# Tuning a minibinder against a Burkholderia aminopeptidase N domain protein

The target is an aminopeptidase N C-terminal domain-containing protein from Burkholderia.

Target sequence: MARERCARRFRRSSRRIRHRQSVRALRHHEVVVRERAHRQSVRQGLRACIRIQHAAPRRLCHARLAAALTAGRVAGRVAGAARAADRALDDFYRRFENEALVIDKWFSMQATRRGTPEHPTLDIVRKLLAHPAFNLKNPNRARSLIFGFCSANPAQFHAADGSGYAFWADQVLALDALNPQVAARLARALELWRRFTPSLREKMRDALERVAANAQSRDVREIVEKALA

Starting binder sequence: SDLKEARAQVMKVSLSLFDLDDLRIEYEWAEEPDEDVARKIRETKAKIRRQLAEYRKLLKKLSPKEREQIEEQFGKDEDIEGDLDD

Predicted starting complex, target first:
């Protein structure tokens, strides 16, 4: 009786938390929040473009950035458009590569992209780990790309196959060797794992256990061991 | 050294920015506006501004080469402050 009521409440609580995070993320990202964040990123890129470019050719820069971000949205449905978006994003990078704040936003914009089955956001994020401007030792770049994906893209991070959690574990362990305090911040992403559905909860637990077994710093171990307790 | 102190200080700023991002996400995903979270956001922004002020003092002690080094890794202090108003 008490075990059954406690288990039922736990499953309902986890389903509610996962539902709120996943459904709200999908609804808000796809209709309200994703569209707002997308438009805000376009405006920020345009301001940086105008600020760096003397007068001419602001219109061309605006059109290229707008086309890239539009193609990125369409790329959620068509693989050919994804290649066009990638070229436009590379062109944007080459124009603004010396502007650290602009490049931080360029990383975060890609970390929070809407993904498709053919072009998952995680694949984009993994390619960007090898990008010349990415440096895991730079906390702002780690925040923009890795924390952007893990914390600000719940629709992609909580993918049913658990690939987001495997990626999270990889990055926590890599940061643990470089900057334990940054690693500990990322380690918090799975603290509420027991509140998720059974399928996601098991994959989150597996990722937490992997980090607990391999982390060297006290900072990271304290976070993940407490989460597992 | 002065460079070591400046790096430690900008790391404090960076860690507080992670905390701010967590609060912004919590506020954004709430079903209704949460004033306790909004207050924590304002307090965290104020904390970061104080941490940046201390970092700027340390930056003034650095040689041009040392300043270039730290800014290559962490960006310019003005860019960090501009991000707080989002």
């Amino acid at each position: 009786m008490a075990r059954e009521r406690c288990a039922r409440r736990f499953r309902r609580s986890s389903r509610r938390i996962r539902h709120r995070q996943s459904v709200r993320a999908l609804r808000h990202h796809e209709v309200v929040v994703r569209e707002r964040a997308h438009r805000q990123s376009v405006r920020q890129g345009l301001r940086a473009c105008i600020r760096i470019q003397h007068a001419a050719p602001r219109r061309l820069c605006h059109a290229r950035l707008a086309a890239a971000l539009t193609a990125g949205r369409v790329a959620g449905r068509v693989a050919g458009a994804a290649r066009a978006a990638d070229r436009a994003l590379d062109d944007f990078y080459r124009r603004f590569e010396n502007e650290a704040l602009v490049i931080d936003k360029w990383f975060s914009m890609q970390a929070t992209r809407r993904g498709t089955p053919e072009h998952p956001t995680l694949d984009i994020v993994r390619k960007l780990l090898a990008h010349p401007a990415f440096n895991l030792k730079n906390p702002n770049r780690a925040r923009s790309l890795i924390f952007g994906f893990c914390s600000a893209n719940p629709a992609q991070f909580h993918a049913a196959d658990g690939s987001g959690y495997a990626f999270w574990a990889d990055q926590v362990l890599a940061l643990d060797a470089l900057n334990p305090q940054v690693a500990a911040r990322l380690a918090r992403a799975l603290e509420l794992w027991r509140r998720f559905t059974p399928s996601l909860r098991e994959k989150m637990r597996d990722a937490l256990e992997r980090v607990a077994a391999n982390a060297q710093s006290r900072d990271v171990r304290e976070i993940v061991e407490k989460a597992l307790a | 050294s002065d460079l070591k102190e400046a790096r430690a200080q900008v790391m404090k700023v960076s860690l507080s920015l992670f905390d701010l991002d967590d609060l912004r996400i919590e506020y954004e995903w709430a079903e209704e506006p949460d004033e306790d979270v909004a207050r924590k956001i304002r307090e965290t922004k104020a904390k970061i501004r104080r941490q940046l002020a201390e970092y700027r003092k340390l930056l003034k002690k650095l040689s041009p080469k040392e300043r270039e080094q730290i800014e290559e890794q962490f960006g310019k202090d003005e860019d960090i402050e501009g991000d707080l108003d989002d």

Every structure and change in binding described here is a computed prediction, not a measurement.

## Helix 1 and the loop that follows

What does S14N + L15Q do in the binder's first helix?

It is predicted to impair binding, so the starting design remains the parent sequence. N14 rests against target P139 as serine did, but Q15 only grazes target Q181 and R185, where leucine fitted closely. Losing that nonpolar packing is a plausible cause, though the binder also shifts and the mutations are not tested separately.

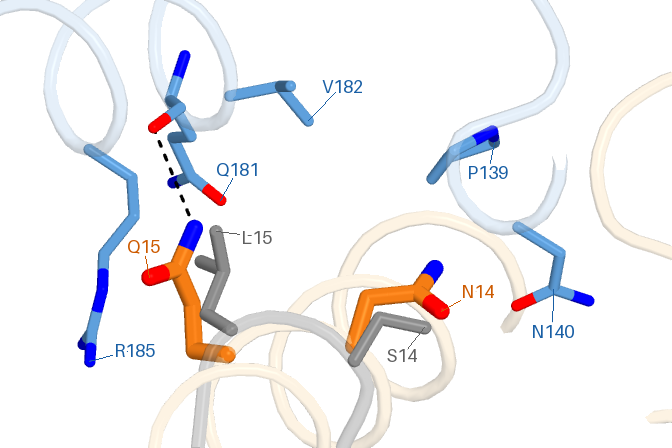
S14N + L15Q near target P139, Q181 and R185, with old side chains in gray, new ones in orange and target residues in blue. Only one of the repeated predictions is pictured each time, with dashes for its possible hydrogen bonds; the text follows the consensus of the predictions, so the two can differ.

How does E31L fare in the loop after that helix?

Predicted binding is about the same, and the mutation is not kept. Binder E31 has no stable partner, and leucine merely brushes target R16, probably burying too little surface to matter.

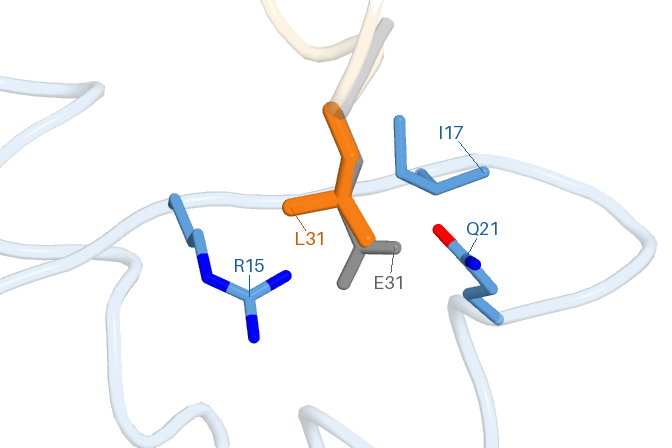
E31L near target R15, I17 and Q21, with the old binder overlaid on the new pose.

What about L15Q + A30G, pairing helix and loop?

The predicted effect is negative, and the variant is dropped. Q15 trades leucine's packing against target Q181 and R185 for a hydrogen bond to R185, while binder position 30 has no lasting contact either way. Binder F74 also loses its backbone hydrogen bond to target N140. Both variants containing L15Q fall behind, suggesting that a polar contact does not replace leucine here.

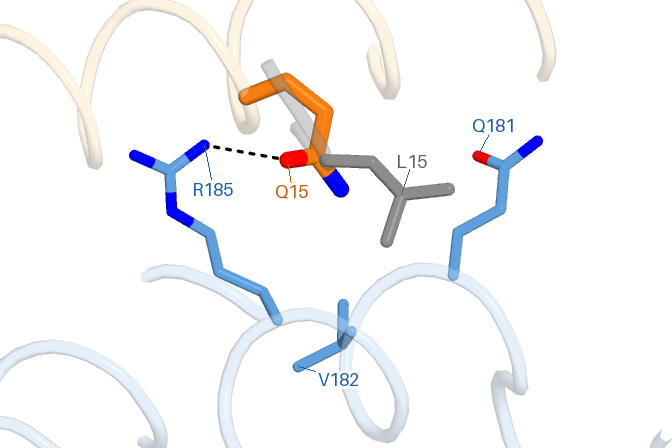
L15Q beside target Q181, V182 and R185.

## Acidic residues around the interface

Does D79E + D86T, at the binder's C-terminal end, make a difference?

Its predicted effect is neutral, so the parent sequence stays. In helix 4, E79 keeps aspartate's charge and its contact with target L101. Binder residue 86 exchanges a faint touch on target Q44 for one on K105. Binder D83 loses its salt bridge to target R143 without an evident net cost.

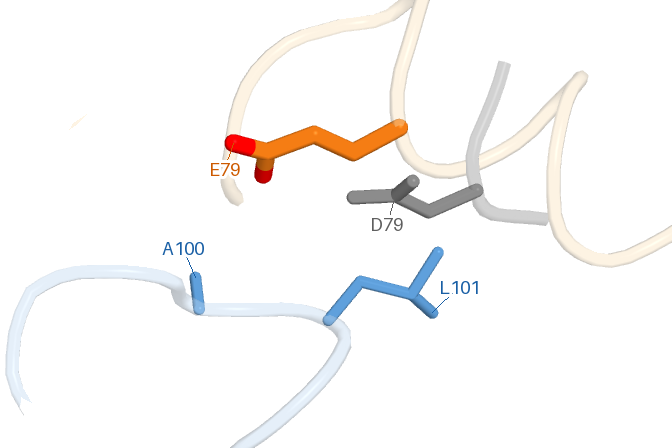
D79E beside target A100 and L101.

What happens when D19E + E31D lengthens one acid and shortens another?

This variant is predicted to impair binding and is set aside. E19 preserves the salt bridge to target R185, and the previously free position 31 gains one to target R36, as does binder D86 to target R59. However, binder L15 slips off target Q181 and R185. The added charge pairs, whose value water tends to reduce, may not repay that lost packing.

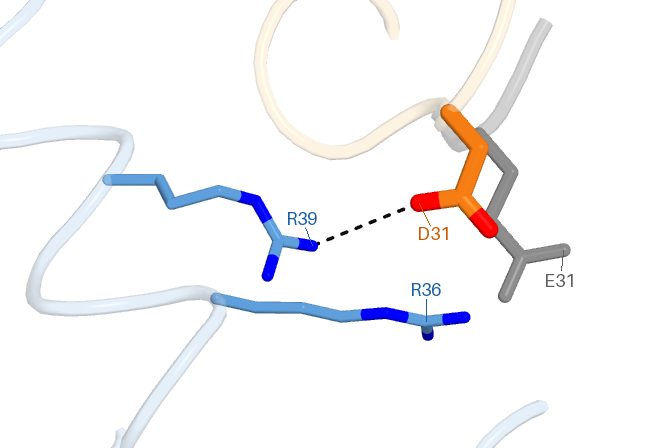
E31D near target R36 and R39, with the old binder overlaid on the new pose.

## The contact faces of helices 1 and 3

How does the binder respond to I25A + Q73L?

The predicted effect is strongly negative, and neither mutation is kept. In helix 1, I25 lies against target S151 and A152, which the short alanine no longer reaches. In helix 3, L73 retains the backbone hydrogen bond to target N138 but lacks the amide that bonded to the backbone of target K137. Binder W29 also leaves target P154, and binder L15 leaves target R185. Either mutation could be responsible.

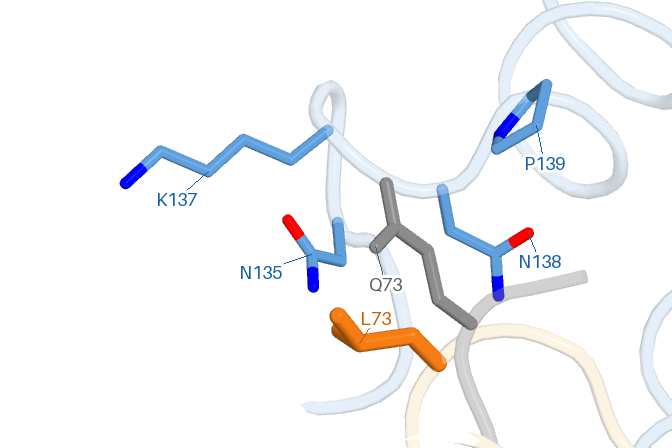
Q73L among target N135, K137, N138 and P139.

What comes of D21E + F74M?

Predicted binding hardly changes, and the parent sequence stands. E21 gives up aspartate's packing and salt bridge with target R143. F74 lay against target P139 and bonded through its backbone to N140, whereas M74 only skims target A100, L101 and N140. New contacts in the shifted pose may compensate: binder S14 hydrogen-bonds to target N140, and binder I80 meets target L101.

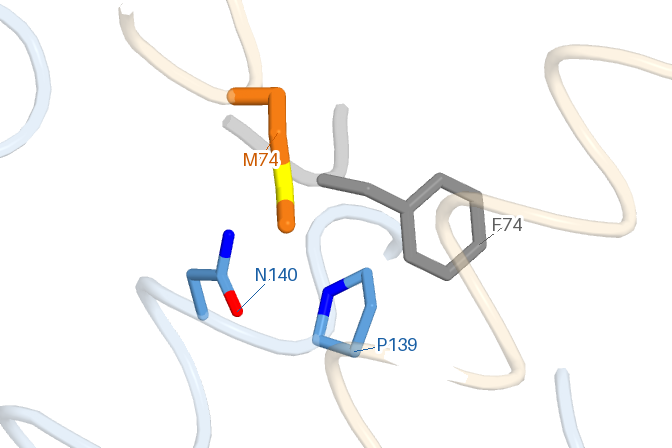
F74M beside target P139 and N140.

What if M11E + D19E places two glutamates on helix 1?

The pair is predicted to impair binding severely and is discarded. M11 nestles against target P139 and N179, but E11 holds neither, and E19 reduces the salt bridge with target R185 to a glancing contact. Binder Q73 and F74 lose hydrogen bonds too. A charge probably suits methionine's site poorly, although D19E, present in an earlier unfavorable variant, may share the blame.

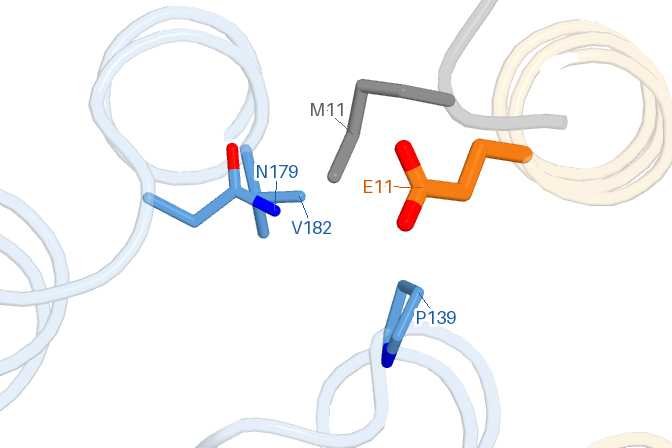
M11E near target P139, N179 and V182.

What does S14Q do on its own?

It is predicted to improve binding, and this variant becomes the parent sequence. Q14 keeps serine's contact with target P139 and adds a hydrogen bond to N140, although binder M11 moves off P139. Glutamine's reach probably helps place its amide, since the shorter asparagine, tried alongside L15Q, makes no such bond.

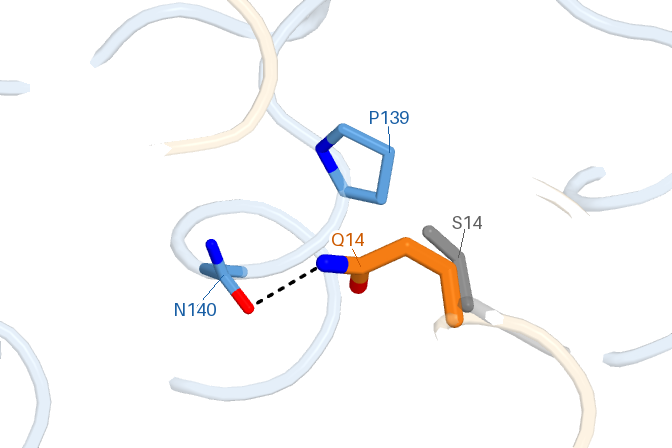
S14Q beside target P139 and N140.

## Helix 1, the loops and the binder's C-terminal region

How does A30Q + D85Q, in two loops, compare with this parent sequence?

The predicted effect is neutral, and the pair is not adopted. Neither original residue has a settled contact, and the glutamines only flick past the target, Q30 at R36 and Q85 at R51. Binder W29 gains a backbone hydrogen bond to target R36, with no apparent net benefit.

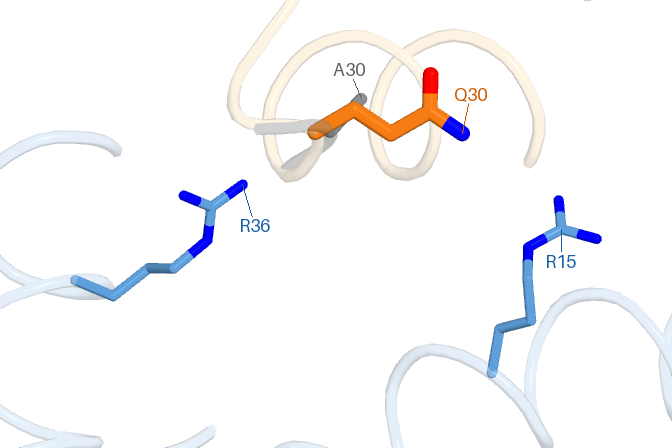
A30Q near target R15 and R36, with the old binder overlaid on the new pose.

What is the effect of L15T?

It is predicted to impair binding greatly, so leucine stays. Where L15 covers target Q181 and R185, threonine scarcely reaches R185. Binder Q73 loses its bond to the backbone of target K137, and a new salt bridge from binder D22 to target R185 does not rescue the variant. Threonine is smaller, more polar and less suited to helices. Together with the L15Q variants, this single mutation suggests that the site needs nonpolar bulk.

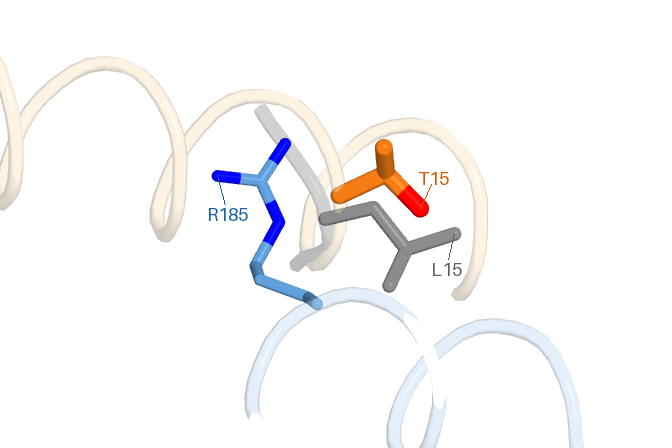
L15T beside target R185, with the old binder overlaid on the new pose.

And if E31I + E78L replaces two acids with hydrophobic residues?

The predicted effect is negative, and the parent sequence is retained. Neither glutamate engages the target consistently; I31 does not either, and L78 in helix 4 just grazes target N140. The cost may be indirect: as the binder moves, its Q14 and F74 lose their hydrogen bonds to N140, and its L15 separates from target R185.

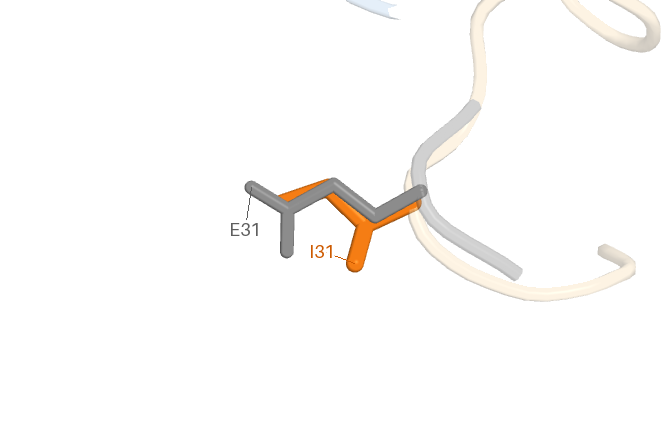
E31I with the old binder overlaid on the new pose and no target residue near enough to draw.

Where does D22E + E28A, farther along helix 1, lead?

This variant is predicted to improve binding and takes over as the parent sequence. D22 has no persistent contact, whereas E22 lies against target F147, perhaps thanks to its extra methylene. Binder position 28 has no firm partner before or after, though alanine may stabilize the helix. Neither mutation can be credited alone.

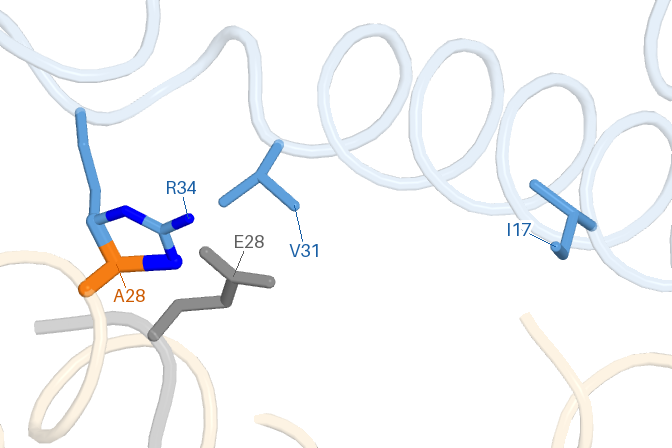
E28A with target I17, V31 and R34.

What follows from I25R + D83N, which makes the binder less acidic?

The predicted effect is positive, and both mutations join the parent sequence. R25 lies against target S151 and A152 as isoleucine did, presumably using the long aliphatic stem that alanine lacks. N83 gives up aspartate's salt bridges to target K105 and R143 and its close fit to L101, leaving light contacts with L101, N140 and R143. Meanwhile, binder Q14 gains a hydrogen bond to target R143, and binder F18 and W29 settle against target P139 and V33, respectively. This rearrangement may explain the gain, but which mutation drives it is unresolved.

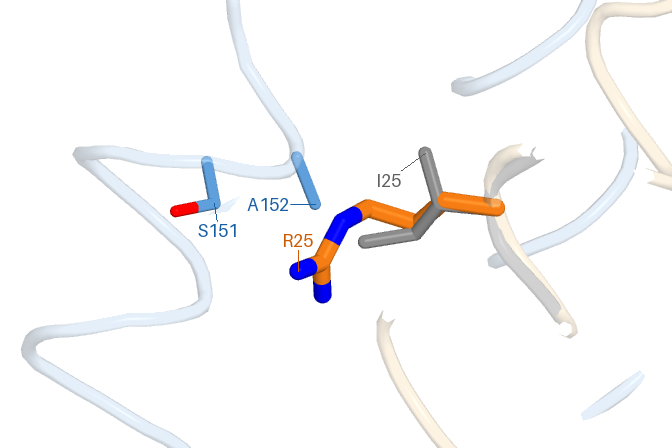
I25R beside target S151 and A152, with the old binder overlaid on the new pose.

Does E72V + F74Y in helix 3 alter the picture?

Predicted binding is essentially unchanged, and the pair is left out. Y74 reproduces phenylalanine's contact with target P139 and its backbone hydrogen bond to N140, so the hydroxyl seems tolerated. V72 lightly meets target N138, where E72 had no regular contact. Binder W29 loses touch with target V33 and A37.

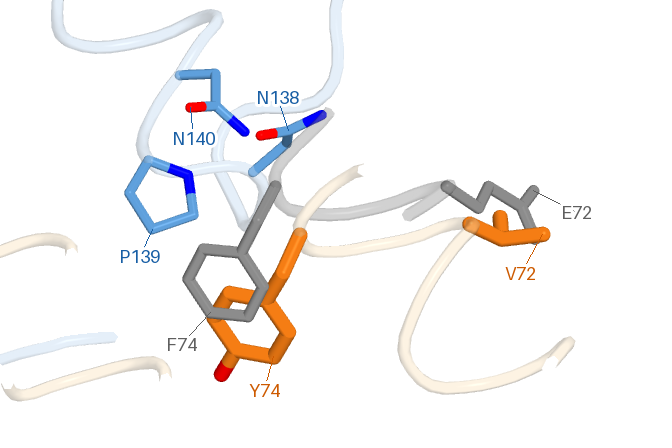
E72V + F74Y near target N138, P139 and N140.

## The interface as a whole

Which design comes out best?

It carries S14Q + D22E + I25R + E28A + D83N. It is predicted to bind far better than the starting design, and its interface is modelled with confidence.

Final binder sequence: SDLKEARAQVMKVQLSLFDLDELRREYAWAEEPDEDVARKIRETKAKIRRQLAEYRKLLKKLSPKEREQIEEQFGKDEDIEGNLDD

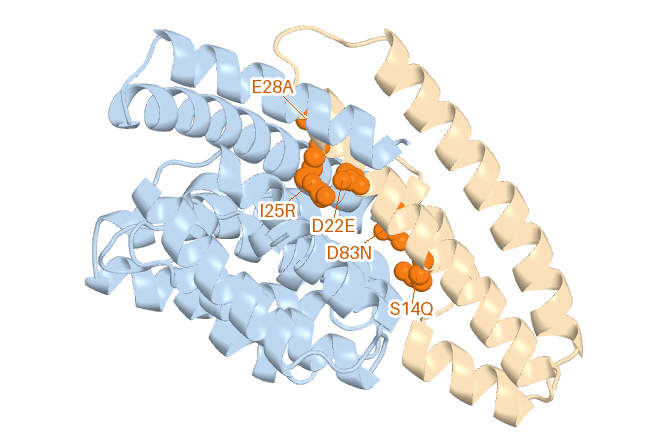
The final complex, with the target in pale blue, the binder in pale orange and side chains that differ from the start as orange spheres.

What does this target want from a binder?

The predictions favor a nonpolar core on binder helix 1: M11 against target P139 and N179, L15 against target Q181 and R185, and F18 among target P139, R143, F147, V182 and R185. The case for leucine at 15 is the most direct, while F18's role is inferred from contacts alone.

Around that core, they favor polar groups long enough to reach a partner, particularly binder Q14, which hydrogen-bonds to target N140 and R143. In the final model, binder D19, D21 and E22 pair with target R185, R143 and R188, respectively. A substantial side chain at binder position 25 covers target S151 and A152, and binder W29 meets target V33, A37 and P154. On helix 3, Q73 and an aromatic residue at 74 hold the target loop around N138, though methionine at 74 is tolerated alongside D21E.

The predictions disfavor small or polar residues at binder position 15 and, on the weaker evidence of paired mutations, glutamate at 11 or 19, alanine at 25 and leucine at 73. Variants with hydrophobic residues at loop position 31 bring no predicted gain, and extra salt bridges do not appear to make up for disturbed core packing.